# Nanobody design against a cyclic nucleotide-binding domain-containing protein

Target, a cyclic nucleotide-binding domain-containing protein from Pseudomonadota: MDLSKEGKMNELDAIQASLASFTKRLDEVSNDRFNELRKCSFFDPIPSEWLKPVAEHSQIRTFSAGDRLTEEGDDMDAFYVILFGTATVYYSKKVVGTIRSGECIGEGMFFANENISRSATVIADGQLISAEIRKSGIDMLSGEAKAYMDKALLLALFKKLQGANRKIEELLR

Starting nanobody, numbered sequentially along the chain: QVQLQESGGGLVQAGGSLRLSCAASGSISSIYLMTWYRQAPGKQREWVATMYSEGRKDYASSVEGRFTLSRDNAKNTVYLQMNSLKPEDTAVYYCNLKQDLGSYWGQGTQVTVSS

In silico complex, binder last:
């Protein structure tokens, strides 16, 4: 069974076409991540040029009903932003609230060296899509991209604080 | 073990009102969430409103001002008063209870709003 030079060239062409197709799919996946983050209100404060590296250092995660995004006691080495769906938050097995798209989980990752926060147990209510951003990914961002991430986080935390204050006002009436 | 029973669905003209009930039985924690979801044919299940055990209430923007949660703690029942109903409110409405890391569902009640 002897392959001609034309047969060998056809095999090389097929390999090259497969590599080109794989490279195109990698570019499409990166662009898809950017588009998914751009749609999410958590990232509104981040200009597109600085959101692109954030997206490149993030991973889209999917969850089904009952899946745990985090567990109480987990290491705080990842940060999650809900892109679609809702989840329920528990401390010491007791429900404390819900989180919805545009909200975040695991912000304690940014304060792990402060020893002042702990993980909650967070359970998906149904289909849920999140952006997972690990500490190592944050550490690879430029100073400007980090600054915009900090701004987005600060605004998200401020909104959480405002929500908590409204709940306290209702309970005090 | 928790069991949920929805009731109060039916057919109503646009602009009308219905009151849904979700009665819970079994071992009910003092700390829970009771949530109404709805699902129209061919669509994903959508959050409508949540009652927290301490009395806090949250509503989806599409129903805020038209739908109102209330409850009767003696009967372990949460009510959804639905006013100013629109054809787009047509769906099966499901009650859900979350407590102690568990999630429990009722079987649903049909709401149909005719134009």
């Amino acid at each position: 069974m002897d392959l001609s030079k034309e047969g060998k060239m056809n095999e090389l062409d097929a390999i090259q076409a497969s590599l080109a197709s794989f490279t195109k799919r990698l570019d499409e996946v990166s662009n898809d991540r950017f588009n998914e983050l751009r749609k999410c209100s958590f990232f509104d404060p981040i200009p597109s040029e600085w959101l692109k590296p954030v997206a490149e250092h993030s991973q889209i995660r999917t969850f089904s009903a009952g899946d745990r995004l985090t567990e109480e006691g987990d290491d705080m080495d990842a940060f999650y932003v809900i892109l679609f769906g809702t989840a329920t938050v528990y401390y010491s097995k007791k429900v404390v609230g819900t989180i919805r798209s545009g909200e975040c989980i695991g912000e304690g990752m940014f304060f792990a060296n402060e020893n002042i926060s702990r993980s909650a147990t967070v359970i998906a209510d149904g289909q849920l899509i999140s952006a997972e951003i690990r500490k190592s990914g944050i550490d690879m961002l430029s100073g400007e991209a980090k600054a915009y991430m900090d701004k987005a986080l600060l605004l998200a935390l401020f909104k959480k604080l405002q929500g908590a204050n409204r709940k306290i006002e209702e309970l005090l009436r | 073990q928790v069991q949920l029973q929805e009731s109060g669905g039916g057919l109503v003209q646009a602009g009308g009102s219905l009151r849904l009930s979700c009665a819970a039985s079994g071992s009910i924690s003092s700390i829970y969430l009771m949530t109404w979801y709805r699902q129209a044919p061919g669509k994903q299940r959508e959050w409508v409103a949540t009652m927290y055990s301490e009395g806090r209430k949250d509503y989806a923007s599409s129903v805020e001002g038209r739908f109102t949660l209330s409850r009767d703690n003696a009967k372990n029942t949460v009510y959804l008063q639905m006013n100013s109903l629109k054809p787009e409110d047509t769906a099966v409405y499901y009650c859900n209870l979350k407590q102690d890391l568990g999630s429990y569902w009722g079987q649903g009640t049909q709401v149909t709003v005719s134009s």

All structures and effects described here come from computation, and none from experiment.

## CDR1 and CDR3 around target Lys94

The first variant combines I31N in CDR1 with D100E and L101Y in CDR3. In the starting binder, which serves as the parent, Ile31 rests against target Lys94 and Val95, Asp100 forms a salt bridge with Lys94, and Leu101 lies against Tyr90, Lys93 and Thr121. The variant comes out about level in the prediction, so the parent stays.

Asn31 keeps the old contacts and adds a hydrogen bond to the backbone of Val95. Tyr101 also keeps its neighbors, reaches target Ile123 and hydrogen-bonds to the backbone of Lys93. Glu100 gives up the salt bridge and only grazes Tyr90 and Lys93. Gains and losses may cancel, but this variant cannot separate them.

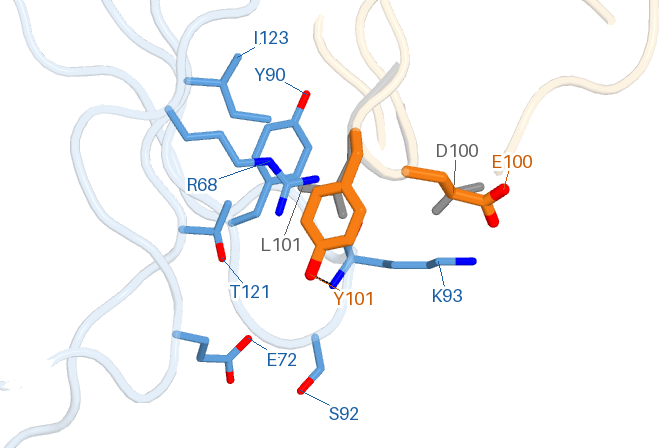
Binder mutations L101Y and D100E near target Tyr90, Lys93, Thr121 and Ile123, with old side chains in gray, new ones in orange and target residues in blue. Here and below, any dashes link polar atoms that lie close in one sampled model; the discussion ignores those that don't recur across predictions.

## CDR2 at the target helix

E54Y replaces a CDR2 glutamate that touches Lys167 and Leu171 on a target helix and forms a salt bridge with the lysine. In the prediction, this variant comes out behind the parent. It yields no reliable pose, so the tyrosine's contacts are unknown. A neutral ring cannot pair with Lys167 as a carboxylate does, and its bulk may also fit poorly.

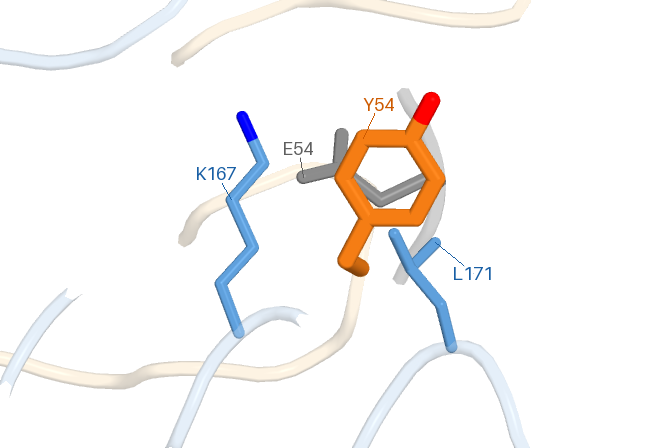
Binder mutation E54Y beside target Lys167 and Leu171.

## CDR3 and CDR1 along the target strands

D100G removes the binder side chain that pairs with target Lys94. The prediction puts the variant far behind, and the binder cannot be placed with confidence. The lost salt bridge is probably not the whole reason, since the variant containing Glu100 also lacks it and holds level. Glycine additionally removes a negative charge near the target's lysines and may make CDR3 too flexible.

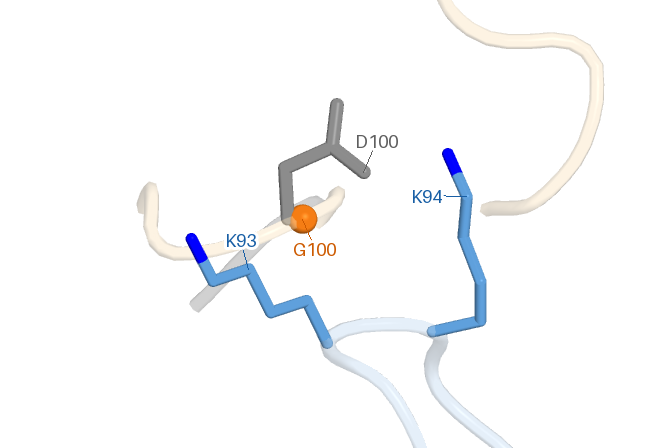
Binder mutation D100G near target Lys93 and Lys94, with the variant laid onto the parent's pose.

The next variant changes all three CDRs with L33Y, E54W and K98G. In the parent, Leu33 sits against target Val95, Glu54 meets Lys167 and Leu171, and Lys98 touches Thr88 while forming a salt bridge with Asp125. This combination falls far behind, with no dependable pose. It removes the charges that pair with Lys167 and Asp125 and introduces large rings, any of which could contribute.

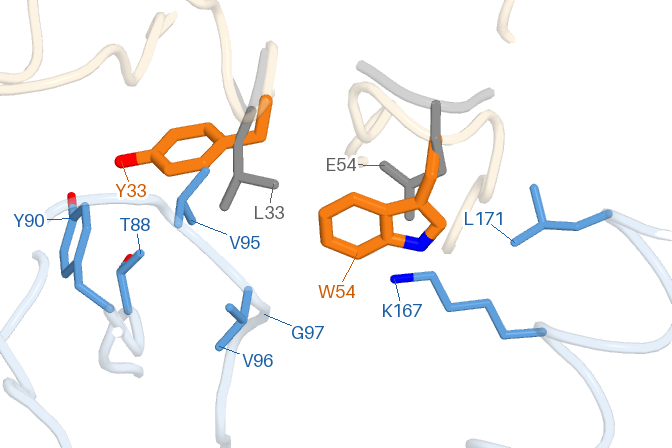
Binder mutations E54W and L33Y, laid onto the parent's pose, with target Thr88, Tyr90, Val95 to Gly97, Lys167 and Leu171.

L33Y alone exchanges the leucine on target Val95 for an aromatic residue. It too comes out far behind, and its placement is uncertain. This mutation is therefore enough to cause a large predicted loss without E54W or K98G. The space against the strand may be too tight for tyrosine, or too nonpolar for its hydroxyl.

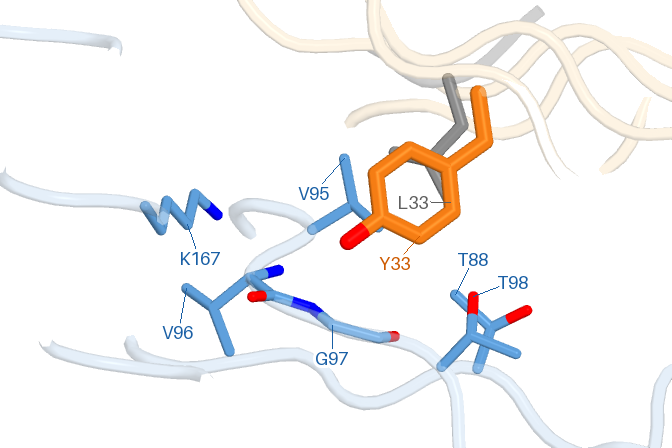
Binder mutation L33Y beside target Thr88 and the strand from Val95 to Thr98.

L33E puts an acid at the same contact with target Val95. The parent stays far ahead, and no trustworthy pose emerges for the variant. Glutamate is close to leucine in size, but burying its charge against a valine would be costly. Taken together, the mutations at binder position 33 suggest a need for a medium-sized, nonpolar side chain.

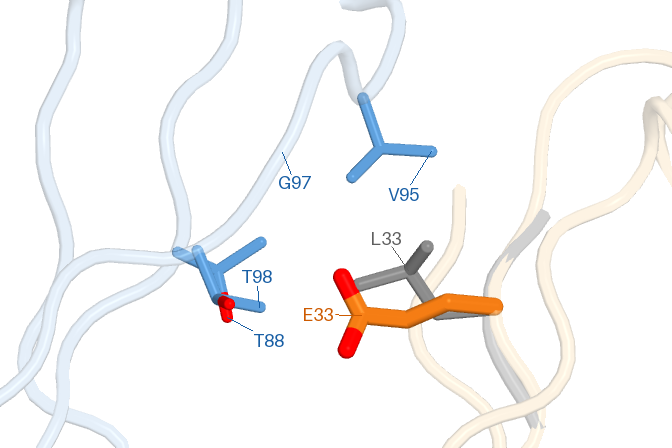
Binder mutation L33E, laid onto the parent's pose, near target Thr88, Val95, Gly97 and Thr98.

Y32L changes the neighboring CDR1 residue, a tyrosine that only brushes target Val95. The variant lands far behind in the prediction and has no well-defined pose. Such a faint contact does not explain so large a loss. Tyr32 may instead support the shape of the binder's own loops.

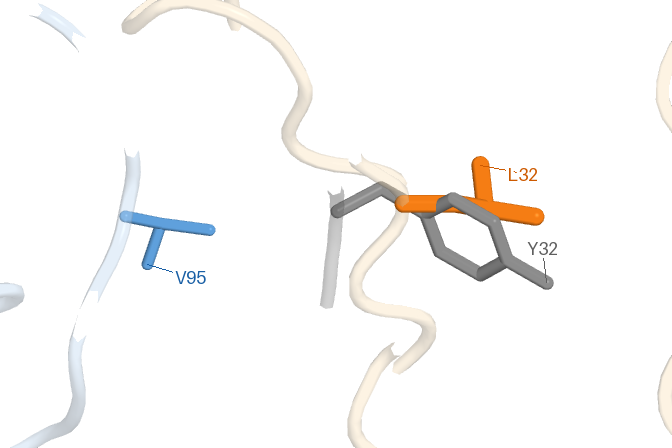
Binder mutation Y32L near target Val95, with the variant laid onto the parent's pose.

Another variant joins D100E and L101Y with G102K, all in CDR3. In the parent, Asp100 pairs with target Lys94, Leu101 contacts Tyr90, Lys93 and Thr121, and Gly102 lightly touches Tyr90. This one comes out ahead and becomes the new parent, carrying all three mutations forward.

Tyr101 again extends to Ile123 and hydrogen-bonds to the backbone of Lys93. Glu100 now makes a main-chain hydrogen bond with Lys93 in place of the salt bridge, while Lys102 remains at the fringe of Tyr90. Fuller coverage of this patch is a plausible reason for the gain, but no single mutation can be credited. The first variant shares D100E and L101Y and only draws level, so the accompanying mutation appears to matter.

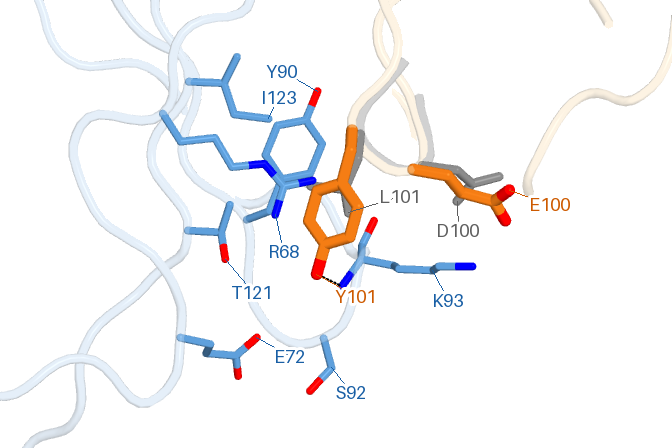
Binder mutations L101Y and D100E among target Tyr90, Ser92, Lys93, Thr121 and Ile123.

## CDR2 against target Lys167, Glu170 and Leu171

R56L replaces a CDR2 arginine that lies against target Lys167. The prediction places this variant ahead, and it takes over as the parent.

Leu56 contacts Glu170 and Leu171 as well as Lys167. Elsewhere, binder Leu33 gains contact with target Gly97, and binder Tyr52 forms a hydrogen bond to Lys167. Leucine removes a positive charge from beside the lysine and offers a nonpolar surface to Leu171 and the carbon chains of the charged residues. That probably lets the binder settle more closely against both helix and strand.

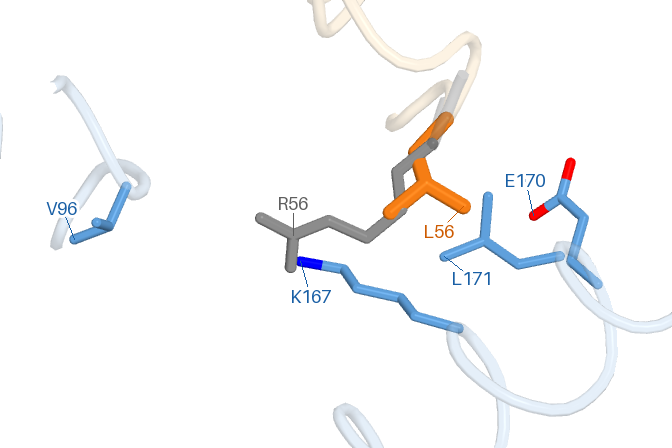
Binder mutation R56L with target Val96, Lys167, Glu170 and Leu171.

L56V shortens the side chain that now meets target Lys167, Glu170 and Leu171. It comes out behind, so leucine is retained. Val56 touches the same residues, and binder Lys57 even gains a hydrogen bond with Glu170 involving the backbone, so the contacts alone do not account for the result. Valine is shorter and branches nearer the main chain, and it may fill the site less well.

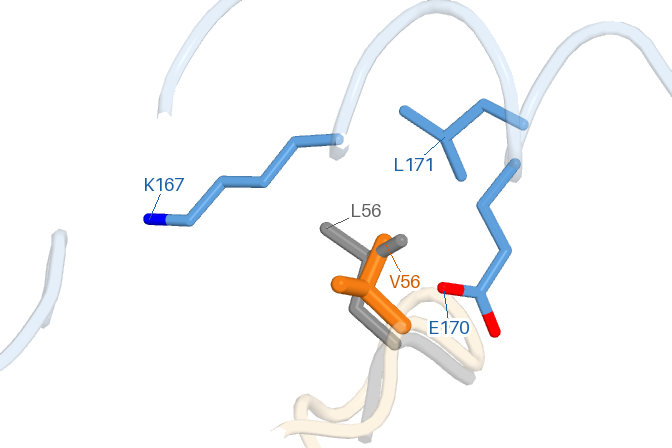
Binder mutation L56V facing target Lys167, Glu170 and Leu171.

## The polar edges of the interface

I31N is now tested by itself, in a parent whose Ile31 rests on target Lys94. The variant moves ahead in the prediction and is adopted as the parent.

Asn31 preserves the Lys94 contact and adds a hydrogen bond to the backbone of Val95. An exposed strand backbone offers polar partners, which may suit asparagine better than isoleucine. The same mutation was part of the level first variant, so its benefit may depend on the surrounding residues or may have been masked there.

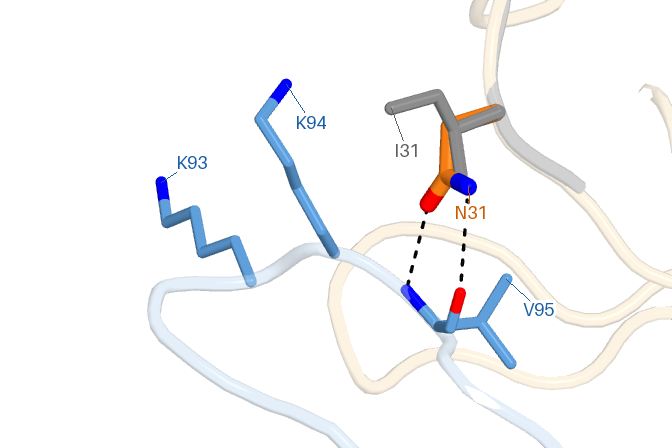
Binder mutation I31N next to target Lys93, Lys94 and Val95.

D58F replaces a CDR2 aspartate that, in the current parent, forms a salt bridge with target Arg100. This variant comes out behind and is not kept. Phe58 lies against target Lys167 instead, and the salt bridge is gone. The new contact apparently does not make up for leaving the arginine without its acidic partner.

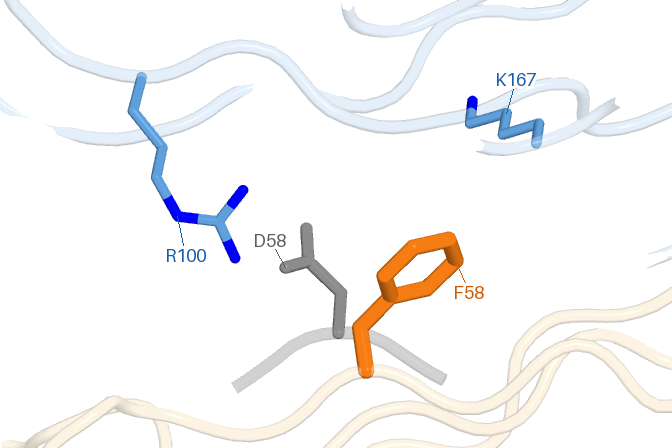
Binder mutation D58F with target Arg100 and Lys167.

E100K reverses the charge of a CDR3 residue that only skims target Tyr90 and Lys93 in this parent. The prediction leaves it far behind. Lys100 makes the same faint contacts, so direct packing offers no explanation. Electrostatic repulsion is a likely cause, because target Lys93 and Lys94 are nearby, as are the binder's own Lys98 and Lys102. A preference for negative charge would also fit the results with aspartate, glutamate and glycine.

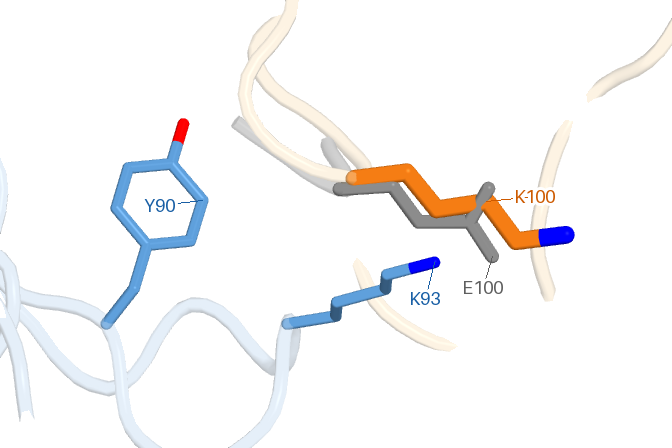
Binder mutation E100K near target Tyr90 and Lys93.

## Contacts across the strands and helix

N31R and Y32F in CDR1 are combined with L56R in CDR2. In the parent, Asn31 touches target Lys94 and hydrogen-bonds to the Val95 backbone, Tyr32 grazes Val95, and Leu56 lies on Lys167, Glu170 and Leu171. The variant trails far behind the parent.

Arg31 and Phe32 reproduce the old contacts, but Arg56 finds no lasting hold on the target. Binder Leu33 loses Gly97, and Tyr52 trades its hydrogen bond with Lys167 for one with target Thr98. This undoes the contacts gained with R56L, which makes Arg56 a likely contributor. Added positive charge beside Lys94 or the missing hydroxyl at position 32 could also play a part.

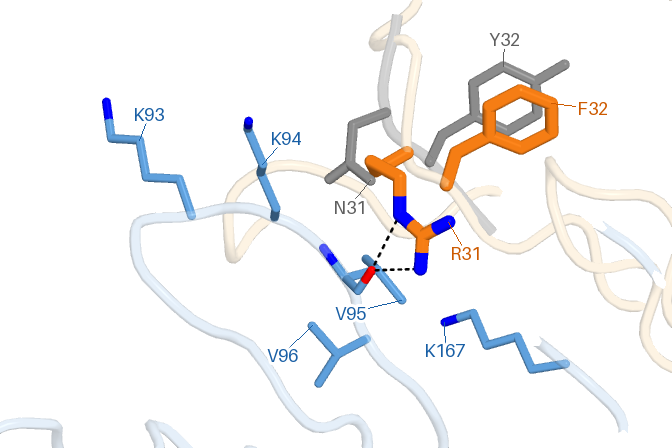
Binder mutations N31R and Y32F, with target Lys93 to Val96 and Lys167.

Y101G removes the CDR3 ring that covers target Tyr90, Lys93, Thr121 and Ile123, at a position that also hydrogen-bonds to the Lys93 backbone. It comes out far behind, and its pose cannot be assigned reliably. Glycine probably leaves the patch uncovered and loosens the loop. Both leucine and tyrosine support a pose here, which suggests that a substantial side chain is needed.

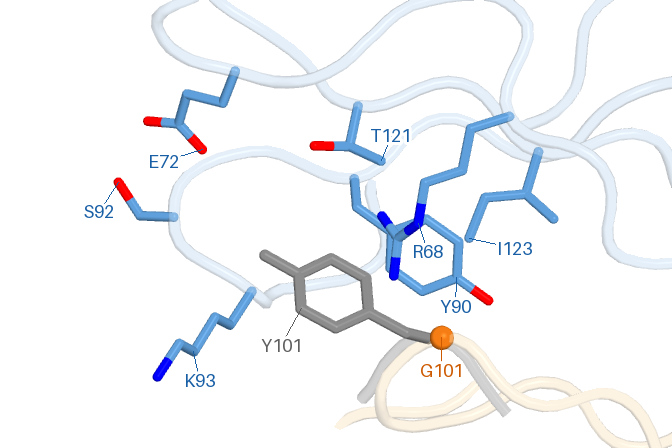
Binder mutation Y101G near target Tyr90, Lys93, Thr121 and Ile123.

## The resulting interface

The best design carries I31N, R56L, D100E, L101Y and G102K. It comes out far ahead of the starting nanobody in the prediction, and its modelled interface has moderate confidence.

Its sequence is: QVQLQESGGGLVQAGGSLRLSCAASGSISSNYLMTWYRQAPGKQREWVATMYSEGLKDYASSVEGRFTLSRDNAKNTVYLQMNSLKPEDTAVYYCNLKQEYKSYWGQGTQVTVSS

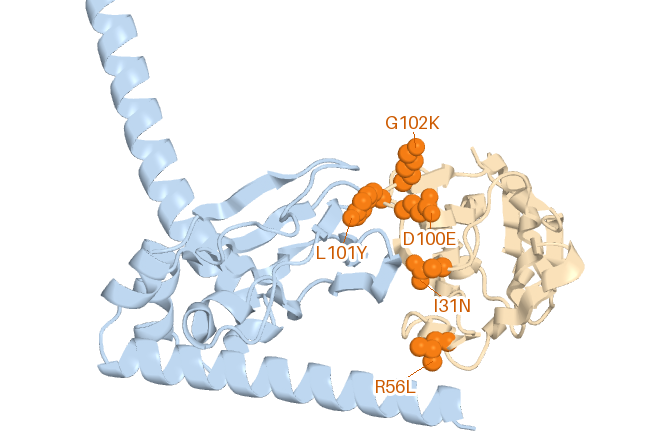
The whole final complex, with the target in pale blue, the binder in pale orange and side chains that differ from the start as orange spheres.

## What the predictions favor

On the target's strands, the predictions favor a large side chain at binder position 101, with tyrosine covering Tyr90, Lys93, Thr121 and Ile123. They also favor Leu33 against Val95 and Gly97, and Asn31 at the Val95 backbone. On the helix, leucine is the preferred residue tried at binder position 56, facing Lys167, Glu170 and Leu171, while binder Tyr52 hydrogen-bonds to Lys167.

Complementary charges surround these contacts. Binder Asp58 pairs with target Arg100, and an acid at binder position 100 suits the region near target Lys93 and Lys94. Binder Lys98 pairs with target Asp125 and framework Trp47 rests on target Arg100, though neither is tested alone. Binder Tyr32 and Glu54 are worth keeping, even though neither is among the main contacts of the final model.

The predictions argue against tyrosine or glutamate at binder position 33, leucine at 32, aromatic replacements at 54 or 58, and arginine or valine at 56. In CDR3, they disfavor lysine at 100 and glycine at either 100 or 101.